Engineer: One target residue stands out here: a phenylalanine in a strand, with several nanobody side chains gathered around it. The target is the DUF1292 domain-containing protein from Ezakiella, possibly one domain of it. The binder is a nanobody, and both chains are numbered sequentially.
Target sequence: MPESLAVFNESGEATNYLVQARFDLNGQEYIAISSAEDLSDELLFLRVEIDGSGNTIYTEPFPMETRKLEEKYKSIKKLLN
Starting nanobody: QVQLVESGGGLVQPGGSLRLSCAASGFLLRRKFVSWVRQAPGEGFEWVSSISTSGTVKDGDSAKGRFTTSRDDAKNTLYLQMSNLQPEDTGVYYCATGSASSKYIYLDSWGQGTQVTVSS

This is the structural model for those sequences.
């Protein structure tokens, strides 16, 4: 099954995302996600960490990181084609 | 390895009560951020409540005053006690694990769900 992630906002409403890629950049793990609800081309990136108990923690990257993450993702997609 | 199994759903009349259970295996619930989520037919997911690793419960608007979330660490089981059920509470109820930031709740590991139907 494709990997997915539900993200709930402050109102308790969810957007479902599909995980398009999982990759490392400079020793930090990230995932690229896109909305599963509409065929939007918009990608979002989340920083991924595993804590000492094995729990996955997701956080938003800084805005300055986004360009490098997009470049890395495009590189990965190109190799798969 | 990691598994969540919901149970306790069923058909009830408006005003009725149900207790849902979520049994976890392969990990300890007390070490995870755990949530109840529901989905009405044709609708998106709605967050119902969460319990933190410290045992602090937070309720969504739909649960406030009517639903009580608890965790039994010895049985590794999460519960949702629902009272005064109304037709708009109809849906599939899931337990799920994940994490929370200051802005968002992220859920990536789900049970199969249990159906709750409130019918007049």
């Amino acid at each position: 099954m494709p990997e997915s992630l539900a993200v709930f906002n402050e109102s308790g409403e969810a957007t479902n995302y599909l995980v398009q890629a999982r990759f490392d950049l400079n020793g930090q793990e990230y995932i690229a996600i896109s909305s599963a609800e509409d065929l939007s081309d918009e990608l979002l990136f989340l920083r991924v960490e595993i804590d000492g108990s094995g729990n996955t923690i997701y956080t938003e990257p800084f805005p300055m990181e986004t360009r490098k993450l997009e470049e890395k993702y495009k590189s990965i997609k190109k190799l798969l084609n | 390895q990691v598994q969540l199994v919901e149970s306790g759903g069923g058909l009830v009349q408006p005003g009725g009560s149900l207790r849902l259970s979520c049994a976890a295996s392969g990990f300890l619930l007390r070490r995870k951020f755990v949530s109840w989520v529901r989905q009405a037919p044709g609708e998106g997911f709605e967050w119902v409540s969460s319990i933190s690793t410290s045992g602090t419960v937070k309720d969504g608007d739909s649960a406030k005053g009517r639903f009580t979330t608890s965790r039994d660490d010895a049985k590794n089981t999460l519960y949702l006690q629902m009272s005064n059920l109304q037709p708009e509470d109809t849906g599939v109820y899931y337990c799920a694990t994940g994490s929370a930031s200051s802005k968002y709740i992220y859920l990536d590991s789900w049970g199969q769900g249990t159906q709750v139907t409130v019918s007049s």
Where does that phenylalanine sit in the starting complex, and how far can the answers be trusted?

Analyst: It is target Phe8. The binder's framework residues Val37, Phe45 and Trp47 pack against it, as do Ile105 and Leu107 from CDR3. CDR3 also runs along the target strand, pairing backbone to backbone with Ala6 and Phe8, while binder Tyr104 and Tyr106 cover Val7 and its neighbours. In CDR1, Arg31 and Lys32 hydrogen-bond to target Asn55. The structures and the effects of every mutation are computed from modelled interfaces; no experiment has tested them. Each step is judged against the running best, which for now is the starting design.

Engineer: Step one is Lys103Asn + Ile105Leu, both in CDR3. Could the pair boost the binder's affinity for the target?

Analyst: No, it is predicted to reduce binding, and by a large margin. Lys103 only grazes target Phe8, Asn9 and Glu10, while Ile105 packs on Phe8 and pairs with its backbone. With both changed, the model no longer places the binder reliably. Losing a positive charge near Glu10 may contribute, but the pair can't be separated. The running best stays as it was.

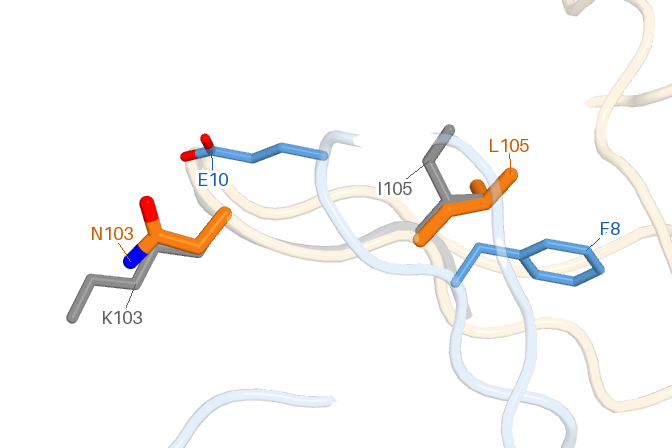
Ile105Leu and Lys103Asn near target Phe8 and Glu10, with the old side chains in gray, the new ones in orange and the target's residues in blue. Dashes in these pictures mark polar contacts in a single prediction; only those that persist from model to model count as bonds in the text.

Engineer: Step two is a single mutation in CDR3, Tyr104Gln. Does binding survive it intact?

Analyst: No, it is predicted to weaken greatly. Tyr104 packs on target Val7 and Asn9; with glutamine there, no dependable placement emerges. Only one residue changes, so the loss belongs to it. The likely reason is that glutamine has no aromatic ring to lay against Val7. The starting design remains the running best.

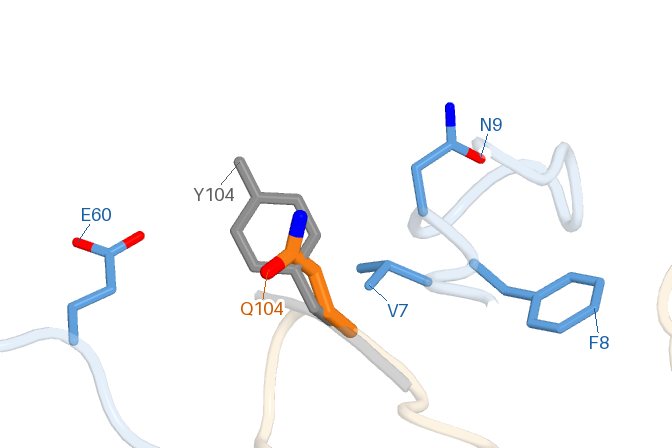
Tyr104Gln, with target residues Val7, Phe8, Asn9 and Glu60.

Engineer: Step three is Arg31Tyr + Ser99Leu + Tyr104Phe, one mutation in CDR1 and two in CDR3. What is the expected binding outcome?

Analyst: Probably much diminished binding. Before the change, Arg31 makes a backbone hydrogen bond to target Asn55, Ser99 packs on Ile57, and Tyr104 covers Val7 and Asn9. Afterwards the predicted position is too uncertain to read any contacts. Phenylalanine keeps the ring at 104 and loses only the hydroxyl, but with three changes at once, none can be singled out. Nothing is carried forward.

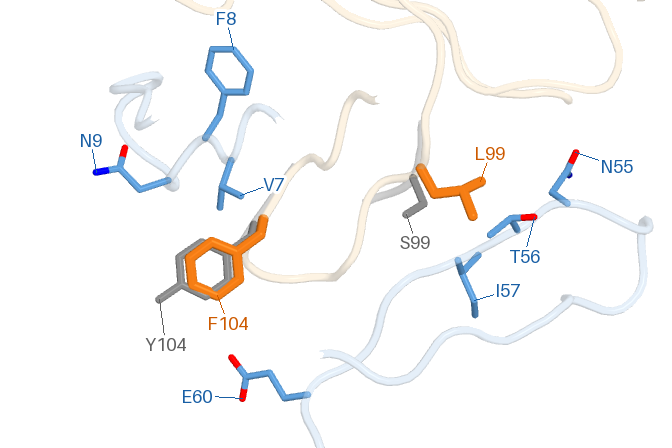
Tyr104Phe and Ser99Leu, with target residues including Val7, Asn9, Asn55 and Ile57.

Engineer: Step four is Lys103Gly + Tyr106Val in CDR3. How does it alter the way the binder recognises the target?

Analyst: Recognition is predicted to worsen greatly. Tyr106 packs on target Leu5, Val7, Leu46 and Tyr58, a broad patch, while Lys103 makes only slight contact. The mutated binder has no trustworthy placement. Valine is much smaller than tyrosine and probably covers less of that patch, though the glycine may share the blame. The running best is unchanged.

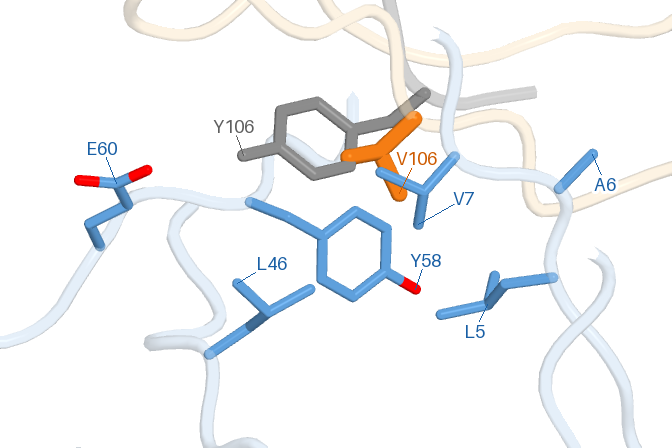
Tyr106Val, with target residues including Leu5, Val7, Leu46 and Tyr58.

Engineer: Step five is Leu107Ile, alone, in CDR3. Any binding penalty?

Analyst: None expected, and no bonus either. Leucine and isoleucine make the same contacts here: a backbone-to-backbone hydrogen bond with target Ala6 and packing on Phe8. The two side chains are equal in size and both greasy, which probably explains the tie. The mutation is not adopted, so Leu107 stays.

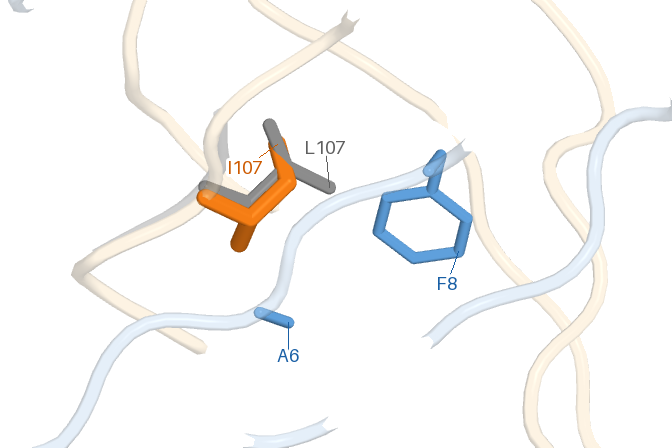
Leu107Ile, with target residues Ala6 and Phe8.

Engineer: Step six is Ser52Gly + Ser54Thr in CDR2, plus Ser101Thr in CDR3. What does the trio do to the binder's affinity for the target?

Analyst: It lowers it sharply, according to the prediction. None of the three serines holds a steady target contact beforehand, yet the changed binder loses its well-defined position. The contacts don't explain this, and nothing shows which mutation matters. The running best stands.

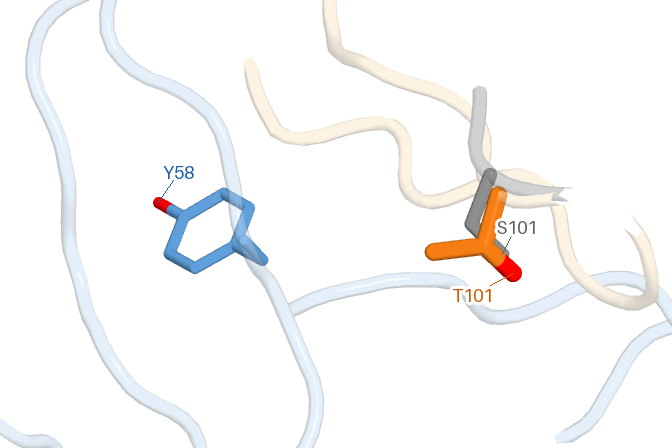
Ser101Thr, with target residue Tyr58.

Engineer: Step seven is Tyr104Val + Ile105Val + Tyr106Phe, three neighbours in CDR3. Could it boost the binder's hold on the target?

Analyst: No, the model expects much weaker binding. These residues cover target Val7, Asn9, Phe8, Leu5, Leu46 and Tyr58 between them, and after the change the model can't settle on a pose. Two of the replacements are smaller, so thinner coverage is a plausible cause. Phenylalanine at 106 keeps its ring, but its own effect can't be isolated. Nothing is kept.

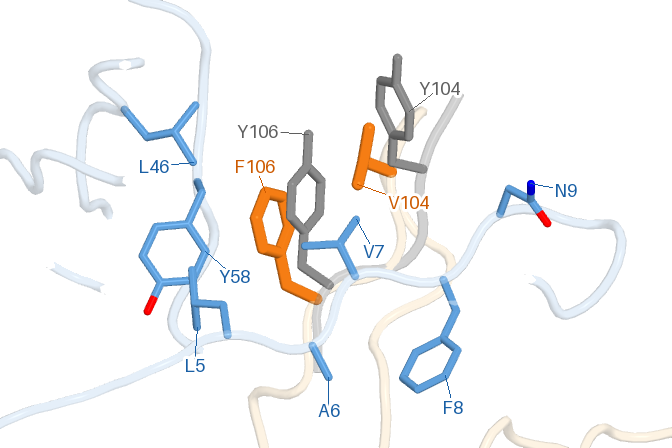
Tyr106Phe and Tyr104Val, with target residues including Leu5, Val7, Asn9 and Leu46.

Engineer: Step eight is Tyr104Met + Tyr106Leu, again in CDR3. Does binding survive intact?

Analyst: No, it is expected to weaken greatly. Tyr104 leaves target Val7 and Asn9, Tyr106 leaves Leu5, Val7, Leu46 and Tyr58, and no convincing arrangement replaces them. Methionine and leucine are both greasy but lack an aromatic ring, so greasiness alone may not be enough here. The two effects remain entangled, and the starting design is still the running best.

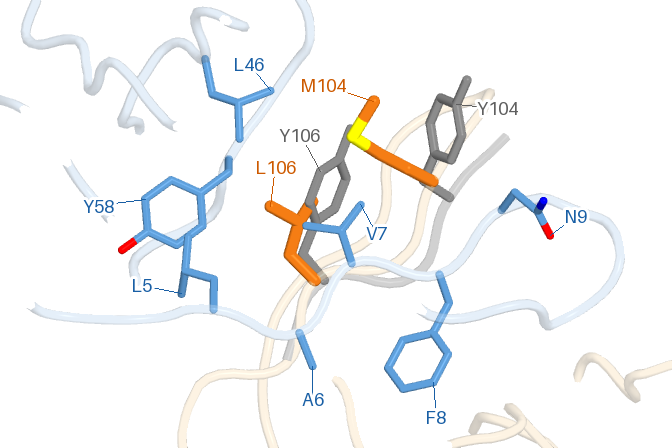
Tyr106Leu and Tyr104Met, with target residues including Leu5, Val7, Leu46 and Tyr58.

Engineer: Step nine is Arg31Asn + Val34Thr in CDR1, with Ser54Asp in CDR2. What is the expected binding outcome?

Analyst: Probably improved binding. Asn31 keeps the backbone hydrogen bond to target Asn55 and adds packing on Ser53. Positions 34 and 54 have no steady target contact before or after. A small, polar asparagine plausibly suits polar Ser53, but the gain belongs to the trio, not to any one member. All three mutations are carried forward in the new running best.

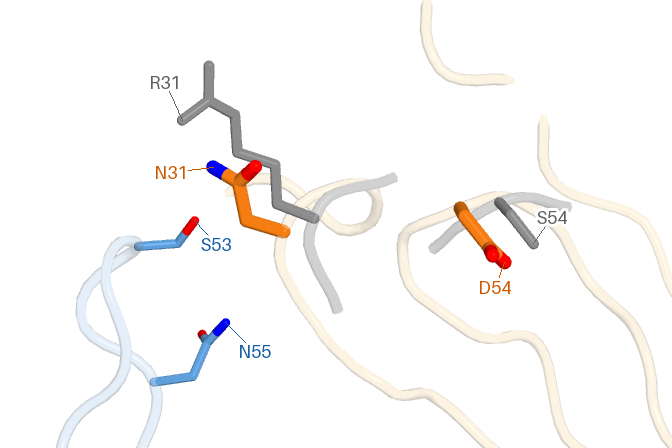
Arg31Asn and Ser54Asp, with target residues Ser53 and Asn55.

Engineer: Step ten is Ser101Gly + Asp108Trp, both in CDR3. How does it alter the way the binder recognises the target?

Analyst: Recognition is predicted to improve. Asp108 packs on target Pro2 and Tyr58 and hydrogen-bonds to Tyr58. Trp108 gives up that bond but packs on Pro2, Leu5, Ile57 and Tyr58. Gly101 loses a hydrogen bond to Glu60, while the backbone of binder Ser102 gains one. Lys32 also gains a salt bridge with Asp51, Asn31 swaps its earlier contacts for a hydrogen bond to Ser53, and Ser99 leaves Ile57. The large aromatic tryptophan probably suits this greasy patch, though the two mutations aren't separated. Both join the running best.

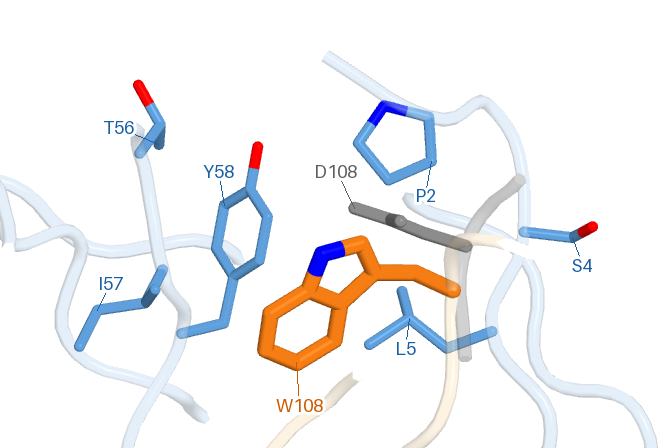
Asp108Trp, with target residues including Pro2, Leu5, Ile57 and Tyr58.

Engineer: Step eleven is Lys103Ser + Trp108Ile in CDR3. Any binding penalty?

Analyst: Yes, a large one is predicted. Lys103 now packs on target Glu10, and Trp108 spans Pro2, Leu5, Ile57 and Tyr58. Change both, and the binder's position becomes unreliable. Serine removes a positive charge beside an acidic residue and isoleucine removes a wide ring, so either could matter. Lys103 and Trp108 stay in the running best.

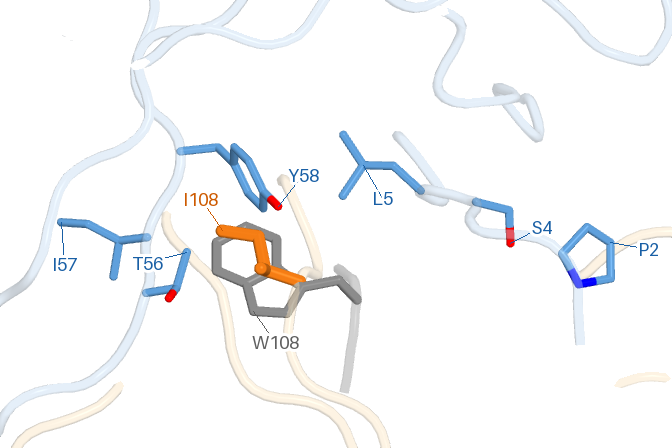
Trp108Ile, with target residues including Pro2, Leu5, Ile57 and Tyr58.

Engineer: Step twelve is Ile105Phe + Tyr106Ile in CDR3. What does it do to the binder's affinity for the target?

Analyst: It lowers it greatly, by prediction, even though the binder still docks in a readable position. Phe105 keeps the backbone pairing with target Phe8 and packs on it. Ile106 still touches Val7 and Leu46 and gains Leu5, but loses Ile33 and both the packing and the hydrogen bond to Glu60. Elsewhere, Asn31 loses Ser53, Lys32 loses its packing on Asn55, and Trp47 loses its backbone pairing with Gly12. Isoleucine's lack of a polar group to serve Glu60 is one likely factor. Neither mutation is kept.

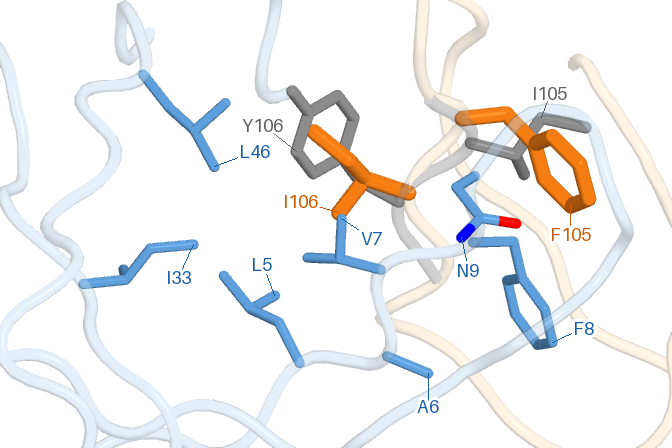
Tyr106Ile and Ile105Phe, with target residues including Leu5, Val7, Phe8 and Leu46.

Engineer: Step thirteen is Lys32Ala in CDR1, with Gly101Thr + Trp108Asp in CDR3. Could it strengthen binding?

Analyst: No, a wide drop in binding is predicted instead. Lys32 forms a salt bridge with target Asp51 and packs on Asn55, Gly101 just brushes Glu60, and Trp108 covers the Pro2 and Tyr58 patch. The altered binder has no clear predicted seat. Alanine can't replace lysine's charge, and aspartate is small and charged where tryptophan was broad and greasy. Which loss counts most is unknown, and the running best holds.

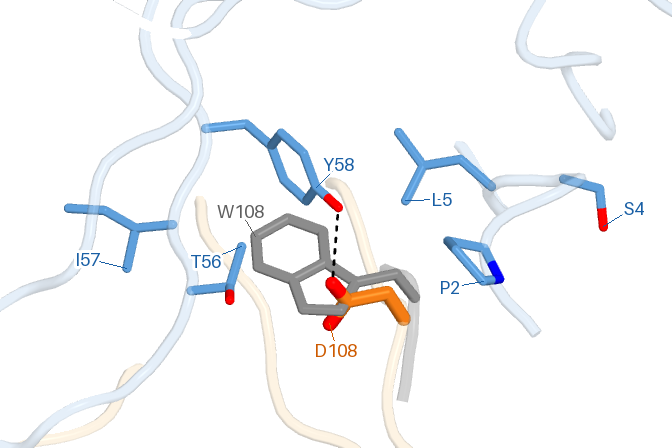
Trp108Asp, with target residues including Pro2, Leu5, Ile57 and Tyr58.

Engineer: Step fourteen is Ser102Arg + Trp108Met in CDR3. Does binding survive intact?

Analyst: No, it is predicted to weaken greatly. Arg102 actually gains contacts, reaching target Glu60, Pro61 and Phe62. Met108, however, touches only Leu5 and Tyr58, giving up Pro2 and Ile57. Lys32 trades its salt bridge with Asp51 for a hydrogen bond to Asn55, and Asn31 returns to packing on Ser53 and a backbone bond to Asn55. Reduced coverage at 108 may be part of the cause, but the contacts don't fully account for so large a drop. Ser102 and Trp108 remain.

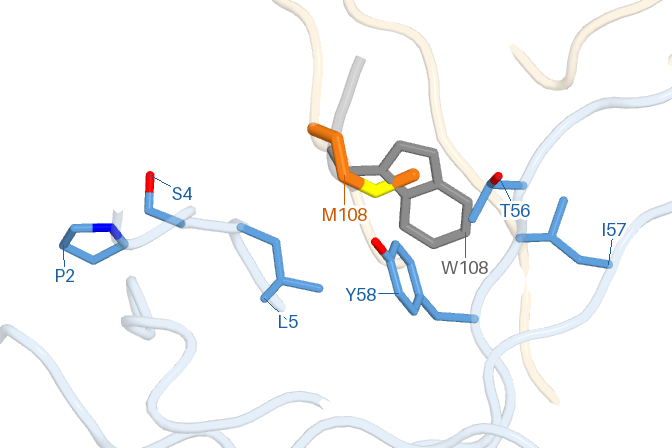
Trp108Met, with target residues including Pro2, Leu5, Ile57 and Tyr58.

Engineer: Step fifteen brings back Leu107Ile, now on the updated running best. What is the expected binding outcome?

Analyst: Probably improved binding. As in the original background, the contacts are the same before and after: backbone pairing with target Ala6 and packing on Phe8. They don't explain why the change is neutral there and helpful here; the altered surroundings may matter. Ile107 is carried forward.

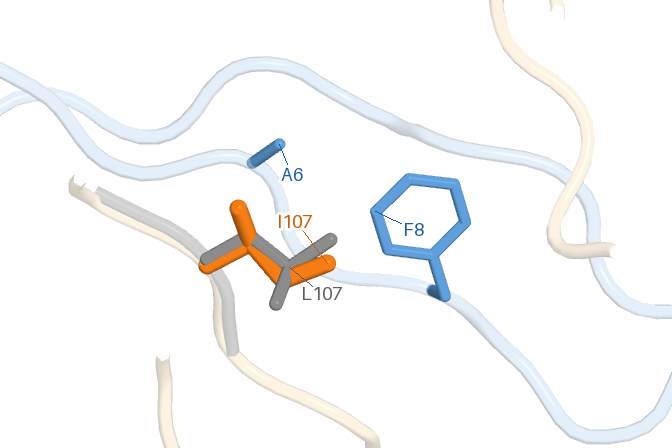
Leu107Ile on the updated running best, with target residues Ala6 and Phe8.

Engineer: Step sixteen is Phe27Tyr in CDR1. How does it alter the way the binder recognises the target?

Analyst: Recognition is predicted to be essentially unchanged. Phe27 barely meets target Asn55, while Tyr27 packs on it. Lys32 also gains packing on Asp51, and Ser99 on Thr59. These additions bring no predicted benefit, perhaps because they lie at already polar spots. Phe27 stays.

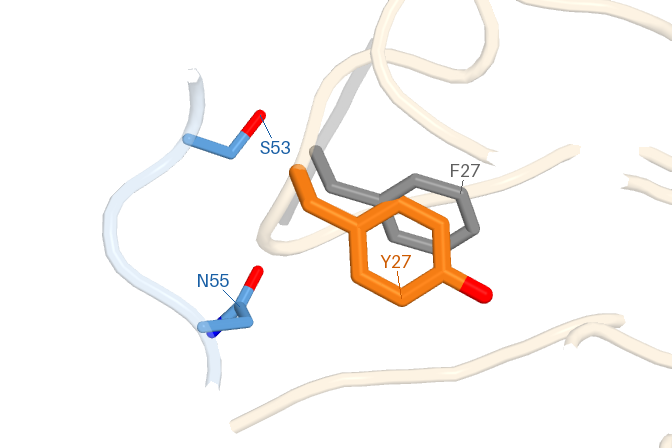
Phe27Tyr, with target residues Ser53 and Asn55.

Engineer: Step seventeen is Ser99Gln + Tyr106His in CDR3. Any binding penalty?

Analyst: Yes, a large one is expected. The Ser99 side chain hydrogen-bonds to the backbone of target Tyr58, and Tyr106 packs on Val7, Leu46 and Glu60 while hydrogen-bonding to Glu60. With both replaced, the model gives no firm placement. Histidine is aromatic but smaller and more polar than tyrosine, which may suit Val7 and Leu46 less well; glutamine's share is unknown. Neither mutation is adopted.

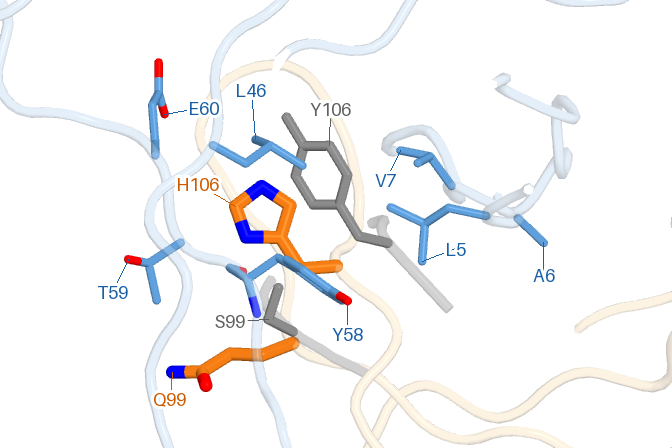
Tyr106His and Ser99Gln, with target residues including Val7, Leu46, Tyr58 and Glu60.

Engineer: Which design finishes as the overall best?

Analyst: The one from step fifteen: the starting nanobody with Arg31Asn, Val34Thr, Ser54Asp, Ser101Gly, Leu107Ile and Asp108Trp. It is predicted to bind far better than the start, though whether it binds in reality is unknown.
Final nanobody: QVQLVESGGGLVQPGGSLRLSCAASGFLLRNKFTSWVRQAPGEGFEWVSSISTDGTVKDGDSAKGRFTTSRDDAKNTLYLQMSNLQPEDTGVYYCATGSAGSKYIYIWSWGQGTQVTVSS

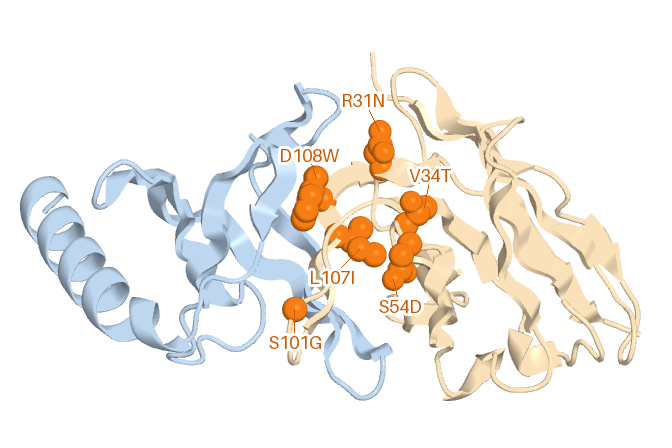
The whole final complex, with the target in pale blue, the binder in pale orange and the side chains that differ from the start as orange spheres.

Engineer: So what does this target want from a binder?

Analyst: The predictions favor a greasy, aromatic CDR3 laid along the strand around target Phe8, with polar contacts at its edges. Tyr104 has the clearest support, since glutamine alone there carries a large predicted cost. Tyr106 also looks worth keeping: valine, phenylalanine, leucine, isoleucine and histidine all appear in steps that fail, though always alongside other mutations. Position 105 suits isoleucine, with the same caveat for leucine, valine and phenylalanine. At 107, isoleucine is predicted to be at least as good as leucine, and better in the later background.

At 108, a broad tryptophan is favored over the original aspartate, although it arrives together with Ser101Gly. Isoleucine, methionine and a return to aspartate all sit in failing combinations. Around the edge, the predictions favor a small polar asparagine at 31, a lysine at 32 to meet Asp51, a lysine at 103 near Glu10, and serines at 99 and 102 for Tyr58 and Glu60. Those preferences too rest on combined changes. Framework residues Val37, Phe45, Trp47 and Trp110 also touch the target, but no step tests them.

What to avoid, on this evidence, is trimming the CDR3 aromatics, stripping the lysines' charge, or counting contacts as proof: Arg102 gains several in a step that fails, and Tyr27 adds some for no predicted gain.